Residue replacements in a minibinder designed against methylmalonyl-CoA epimerase

The target is methylmalonyl-CoA epimerase from Chlorobiales.

Target sequence: MLVRIDHVAIAVRSIDAALATFSQLLGTEVLRITIEELPQHHVRVAFLSLGETRIEFLEPLSAQSPVAKFLDKHGEGLHHLAFASTNLEQDLHAAQKHGFQALSAPMRGAEQALVSFLHPKDLHGVLVELLEKAKPDLPPTA

Starting binder sequence: DDDDGDDDDDDELDYLQRALFLISIAVSASGDTERGKESFKQLRELAKETLDDEDNLKEFLKESDDMEDELFNN

Predicted structure:
């Protein structure tokens, strides 16, 4: 089941400028912000946490970055949308049964989360990520 | 109009380039080389089915190959 938006990703020319702008809009100086560089992917990434969801900013590190190509074609703007799934394989199969096109099989990504992507053609031009967070396999008090 | 026909294939190229970027990040984080290579292969096969412009297809296949080489041959 898709249960929430996990994050919204925005391609930007400068993370610093984007953070300044969104801090003014959101009216808070106490945002949880993480920034990291992914040199293999030619991108800098910032996450701005907002409750259980995040805004992800993508800044190109070079003209070779896929984000730079996105910016050349579209300018700054929404890059992709990620939905949190409770069961990625089930949700992906349901999406495919309704005619959505998967761009990948489920795979483990960052933080051991399962991820898959849906082609934007069937989603009004929106690239959709489906994400199932790794369960810690709770030793709950259950 | 010279914008209409090329826009559809350019949109598809854009979609595939964004997908390649996101898939490459997930593959890098997974540490599973065999599944990573399979994922890049599946994306290249999709590109062959969906891109009509030969220059766009060549561009995408080169980008996919270069990304895969960076991840697995370094």

All structures and effects described here are computed predictions, and no binding was measured.

The first variant, with valine in place of binder Leu43 and threonine in place of Leu71, is predicted to be deleterious relative to the starting design, the initial reference. Leu71 rests against target Gln40 and His41, whereas the shorter threonine only grazes His41. Val43 loses a marginal contact with target Leu103, so reduced nonpolar contact at either site may be responsible.

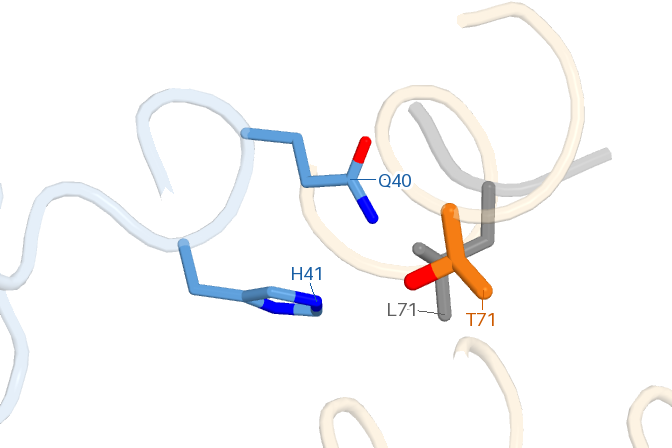
Threonine in place of Leu71 near target Gln40 and His41, with the old side chain gray, the new one orange and target residues blue. Dashes in these pictures mark polar contacts in a single prediction; only those that persist from model to model count as bonds in the text.

Alanine in place of Asp11 and phenylalanine in place of Ala26 are predicted to destabilize the complex strongly. Position 11 makes no lasting contact in either form. Ala26 lies against target Met107, while the ring reaches target Gly109, Val115 and Phe117. Binder Ala19, Ile23 and Ala29 each lose contact, suggesting that the added bulk displaces the first helix.

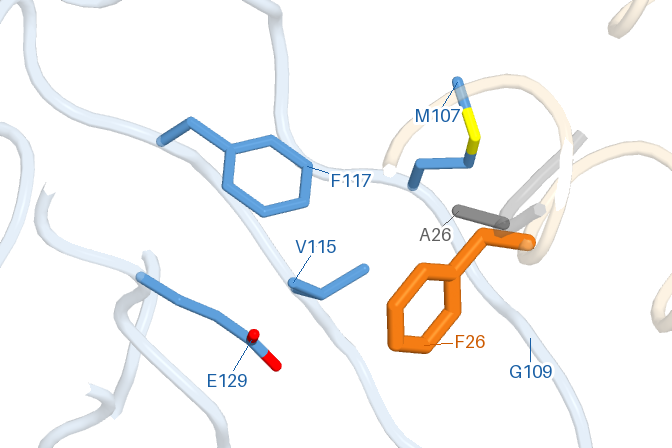
Phenylalanine in place of Ala26, with target Met107, Gly109, Val115 and Phe117.

The next variant has histidine in place of Glu12, phenylalanine in place of Ile23, tyrosine in place of Leu46 and leucine in place of Glu63. It is predicted to be highly deleterious. His12 retains a hydrogen bond to target His119, and Tyr46 adds one to target Gln101. However, Phe23 trades target Leu103 for Met107, and Leu63 cannot keep the salt bridge to target Lys69. No single cause can be isolated.

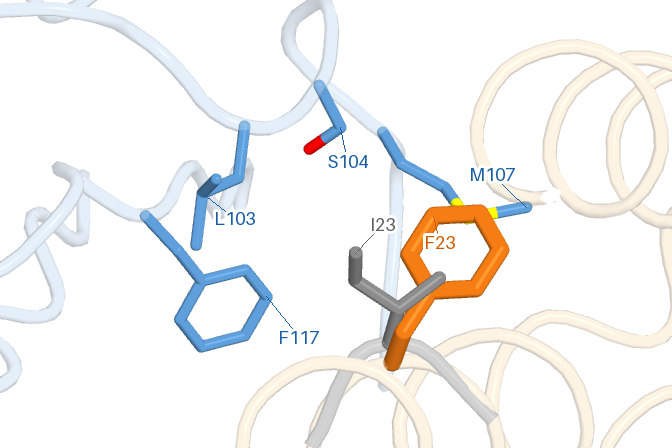
Phenylalanine in place of Ile23, with target Leu103, Ser104, Met107 and Phe117.

Serine in place of both Asp10 and Ile25, arginine in place of Ser30 and glutamine in place of Glu59 are together predicted to destabilize the complex greatly. Ser25 gives up most of the packing that isoleucine makes with target Leu38 and His41. This loss may outweigh an added hydrogen bond from Ser10 to target Lys73 and the contacts of Arg30 with target Arg108 and Gly109.

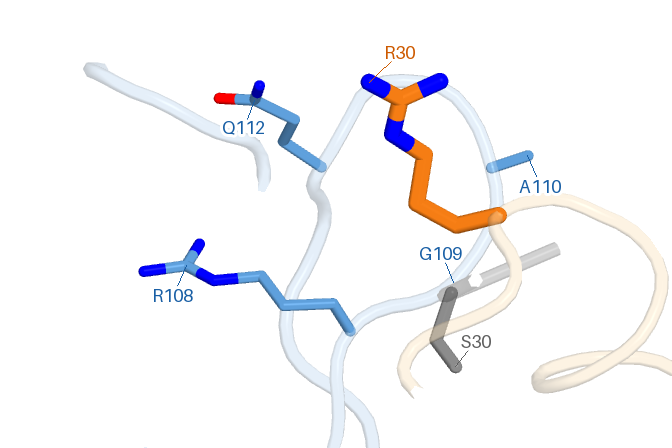
Arginine in place of Ser30, beside target Arg108 and Gly109.

With isoleucine in place of Leu22, leucine in place of Gln42, lysine in place of Leu46 and arginine in place of Glu59, the predicted effect is strongly deleterious. Leu22 sits among target His79, His80, Phe117 and Leu127, and isoleucine, which branches nearer the backbone, loses His79. A poorer fit here could offset the new contacts of Leu42 with target Leu103 and Ser104.

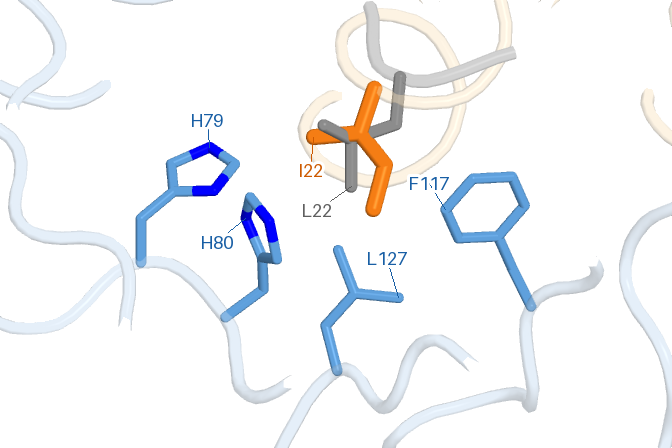
Isoleucine in place of Leu22, among target His79, His80, Phe117 and Leu127.

Tyrosine in place of Ala26, paired with lysine in place of Gln42, is predicted to destabilize the complex. Tyr26 occupies much the same site as the earlier phenylalanine and hydrogen bonds to target Glu129, while Lys42 meets target Ala102 and Ser104. Binder Ile23, Ala29 and Leu71 lose contacts, again consistent with a large ring shifting the binder.

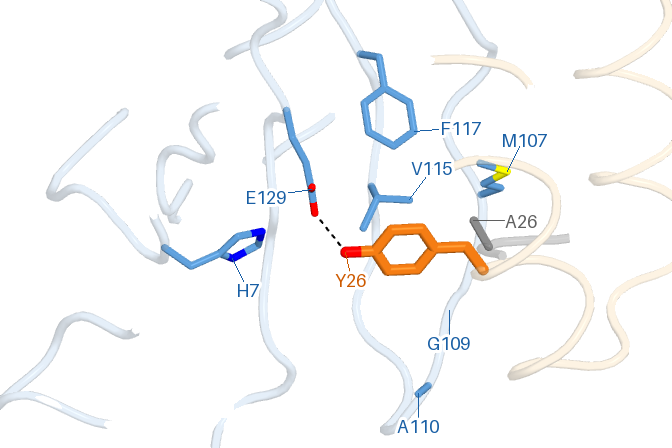
Tyrosine in place of Ala26, with target Gly109, Val115, Phe117 and Glu129.

Aspartate in place of Tyr15, paired with methionine in place of Arg18, is predicted to stabilize the complex. Asp15 stays against target His119 and Pro120. Met18 gives up arginine's hydrogen bond to the target His79 backbone but lies against Pro66, His79 and Leu127, a largely nonpolar patch. Binder Asp14 also gains a salt bridge to target Lys73. Either replacement could account for the gain, and both enter the reference.

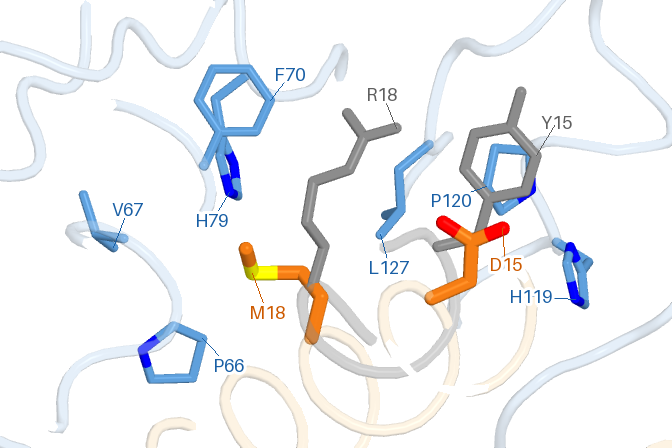
Methionine in place of Arg18 and aspartate in place of Tyr15, with target Pro66, His79, His119, Pro120 and Leu127.

Glutamate in place of Asp15, leucine in place of Phe21, tryptophan in place of Leu22 and tyrosine in place of Gly36 are predicted to be severely deleterious. The binder can no longer be placed reliably, so its new contacts are unknown. Tryptophan may be too large for the space that Leu22 fills beside target Phe117 and Leu127.

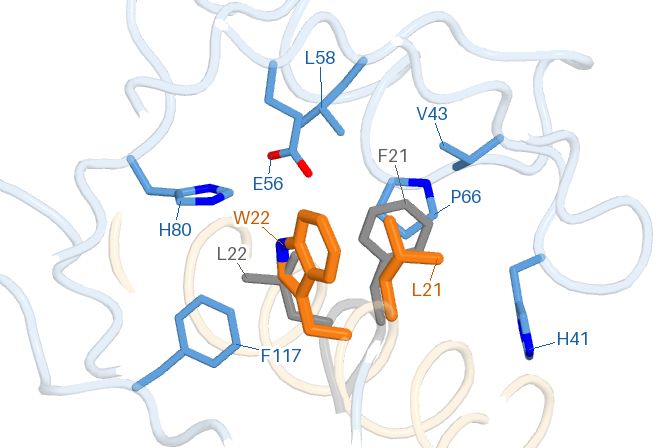
Leucine in place of Phe21 and tryptophan in place of Leu22, with target Val43, Pro66, His80 and Phe117.

A variant combining isoleucine in place of Leu22, glutamate in place of Asp32, threonine in place of Leu43 and methionine in place of Leu46 is predicted to destabilize the complex markedly. In the reference, Asp32 hydrogen bonds to the target Arg108 backbone and Leu43 contacts target Leu103. Disturbing these or Leu22 could matter, but the modelled arrangement is too uncertain to tell.

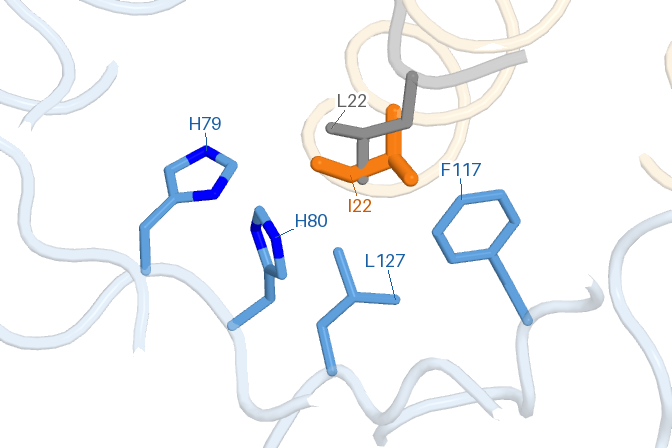
Isoleucine in place of Leu22, with target His79, His80, Phe117 and Leu127.

Asparagine in place of Asp15 and valine in place of Phe21 are predicted to be highly deleterious. The Phe21 ring spans target His41, Val43, Pro66 and Val67, whereas valine reaches only Pro66 and His79, probably leaving this hydrophobic site underfilled. Asn15 also loses contact with target His119.

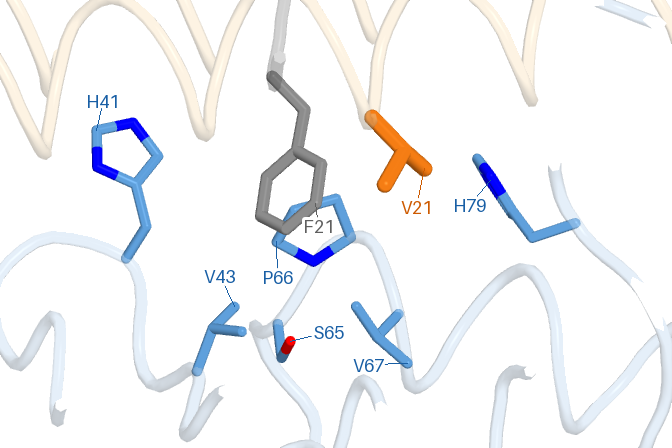
Valine in place of Phe21, with target His41, Val43, Pro66, Val67 and His79.

Arginine in place of Asp14, valine in place of Met18, isoleucine in place of Phe21 and threonine in place of Ala29 are predicted to destabilize the complex severely. No dependable binding mode emerges. Asp14 pairs with target Lys69 and Lys73 in the reference, so charge reversal is a plausible cause, as is removal of the Phe21 ring.

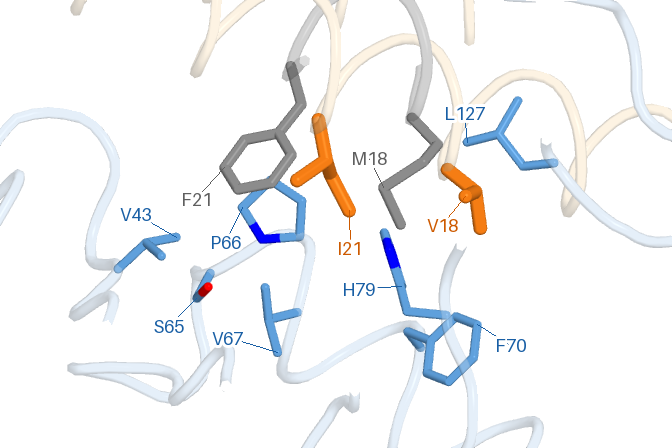
Isoleucine in place of Phe21 and valine in place of Met18, with target Val43, Pro66, His79 and Leu127.

For valine in place of Leu22 with arginine in place of Leu46, the prediction is strongly deleterious. Val22 keeps target Phe117 and meets His80 but no longer reaches Leu127, suggesting that leucine's shape matters. Arg46 moves from target Gln101 to Leu103 and the Ala102 backbone, and binder Asp11 loses its salt bridge to target Lys73.

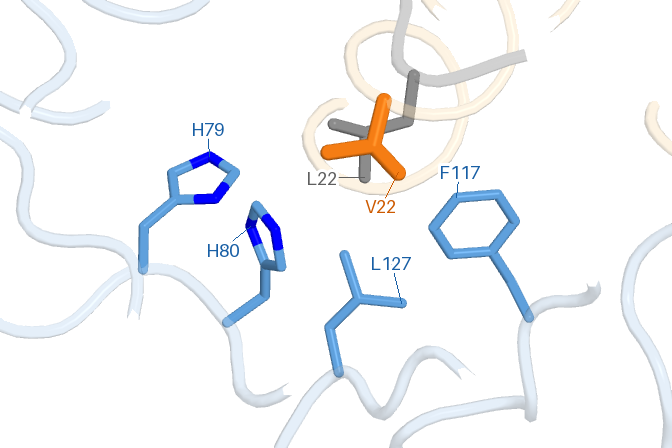
Valine in place of Leu22, with target His80, Phe117 and Leu127.

Histidine in place of Ala26 and tryptophan in place of Glu38 are predicted to be deleterious. Both turn glancing contacts into closer ones, His26 with target Gly109 and Val115, and Trp38 with target Ala105. His26 also reaches target Phe117 as binder Ile23 loses it, so a ring at position 26 may gain contacts at its neighbors' expense.

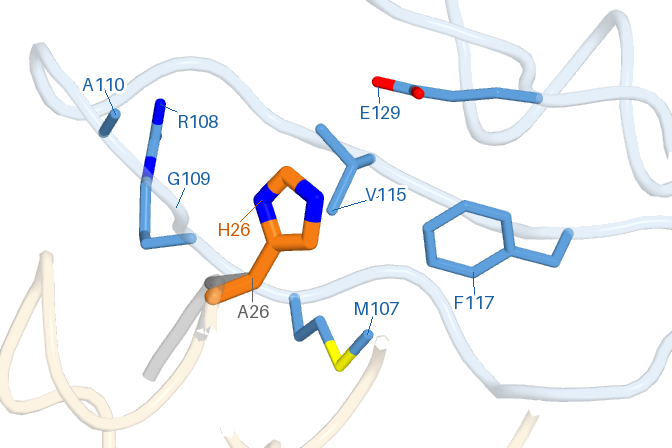
Histidine in place of Ala26, with target Gly109, Val115 and Phe117.

Another variant carries tyrosine in place of Glu12, tryptophan in place of Met18, isoleucine in place of Ala19 and methionine in place of Ile23. It is predicted to destabilize the complex greatly. Ala19 and Ile23 normally face target Leu103 and Ser104, respectively. Larger or longer side chains may crowd this helix face, although no trustworthy structure is available to show it.

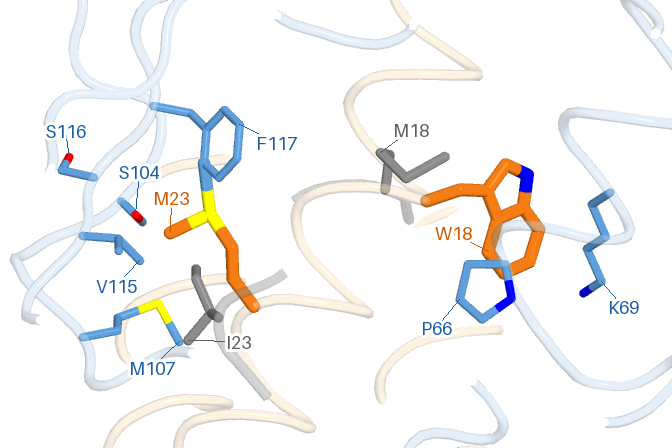
Methionine in place of Ile23 and tryptophan in place of Met18, with target Pro66, Ser104, Met107 and Phe117.

Leucine in place of Ile25 and valine in place of Gln42 are predicted to be beneficial. Leu25 keeps target His41 but loses Leu38, and Val42 stays against target Ser104 without glutamine's hydrogen bonds to the Ala102 and Ala105 backbone. Binder Ala26 settles against target Met107, but the contacts do not clearly explain the gain. This variant becomes the reference.

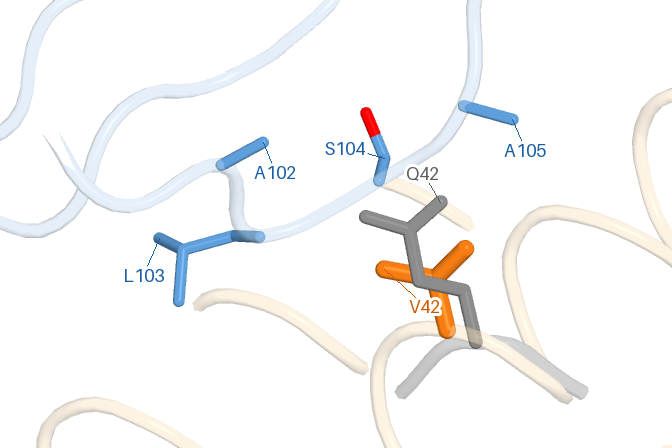
Valine in place of Gln42, beside target Ala102, Leu103, Ser104 and Ala105.

Aspartate in place of Met18, serine in place of Ala26, arginine in place of Ala29 and glycine in place of Arg35 are predicted to stabilize the complex. Arg29 keeps alanine's contact with target Ala110, reaches Leu38 and forms salt bridges with target Glu36 and Glu56. Gly35 removes a positive charge near target Arg108. Ser26 remains against target Met107, while Asp18 makes only faint contacts. Better charge complementarity is a likely explanation, though no replacement is tested alone. All four pass into the reference.

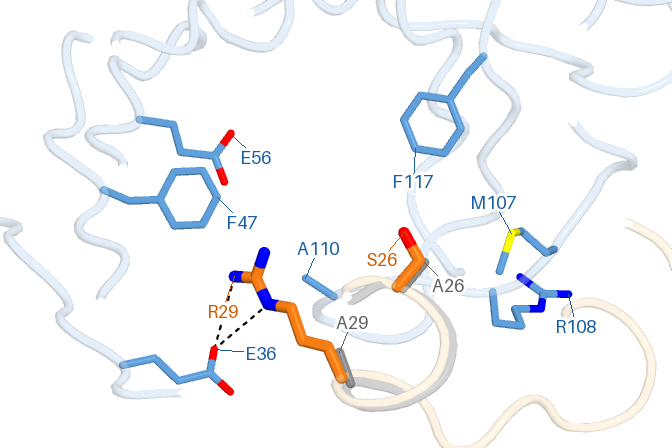
Arginine in place of Ala29 and serine in place of Ala26, with target Glu36, Glu56, Met107 and Ala110.

With tyrosine in place of Asp18 and tryptophan in place of Phe21, the complex is predicted to be destabilized. Tyr18 adds a hydrogen bond to target His79, and Trp21 adds one to the target His41 backbone. Yet binder Leu22 loses target His79 and His80, and binder Ile23 loses target Phe117, suggesting that the larger rings unseat the helix.

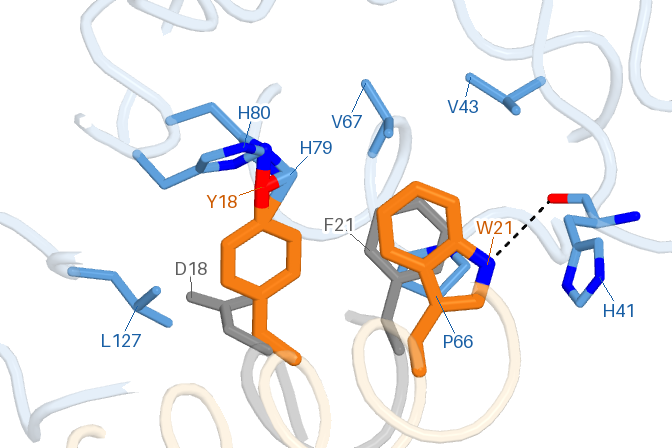
Tryptophan in place of Phe21 and tyrosine in place of Asp18, with target His41, Pro66, His79 and Leu127.

Asparagine in place of Glu12 and alanine in place of Leu46 are predicted to be roughly neutral, and the reference is retained. Asn12 loses the hydrogen bond to target His119, and Ala46 only brushes target Gln101. These peripheral contacts may be dispensable, or may be offset by new ones from binder Val42 and Glu49.

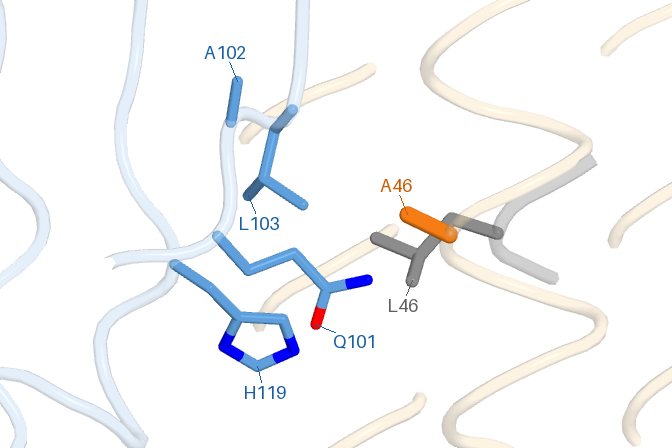
Alanine in place of Leu46, near target Gln101, Ala102 and Leu103.

The best design overall carries Asp15, Asp18, Leu25, Ser26, Arg29, Gly35 and Val42. Its interface is modelled with confidence, and its complex is predicted to be much more stable than that of the starting design.

Final binder sequence: DDDDGDDDDDDELDDLQDALFLISLSVSRSGDTEGGKESFKVLRELAKETLDDEDNLKEFLKESDDMEDELFNN

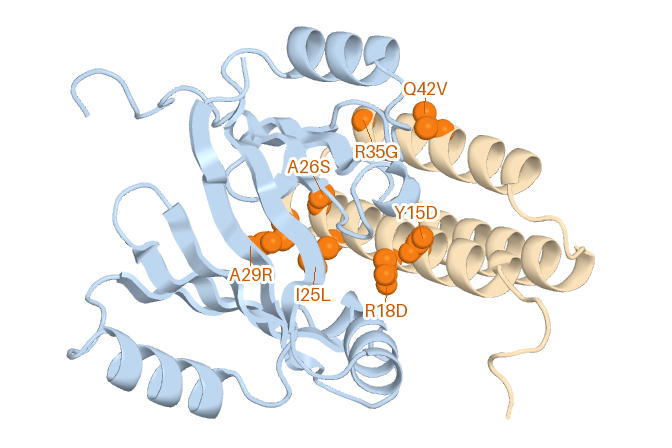
The final complex, with the target pale blue, the binder pale orange and side chains that differ from the start as orange spheres.

The predictions favor a binder whose first helix carries the interface, although every variant combines replacements and the preference at each position is therefore inferred. At the center, phenylalanine at position 21 covers target Val43, Pro66, Val67 and His79, and leucine at 22 fits among target His79, His80, Phe117 and Leu127. Every variant altering either is predicted to be deleterious. Around them, the favored residues are alanine at 19, isoleucine at 23, an aliphatic side chain at 25 facing target Leu38 and His41, and alanine or serine at 26 beside target Met107.

Toward the edges, the predictions favor complementary charge: arginine at 29 for target Glu36 and Glu56, aspartates at 11 and 14 for target Lys73, and no positive charge at 35 near target Arg108. Binder Val42 and Leu43 add support from the second helix against target Ser104 and Leu103, while positions 12, 18 and 46 appear able to give up contacts. The changes to avoid are rings at 26, smaller or larger side chains at 21, any reshaping of Leu22 and a small polar residue at 25, since contacts added elsewhere in those variants do not appear to repay a poorer fit of the helix.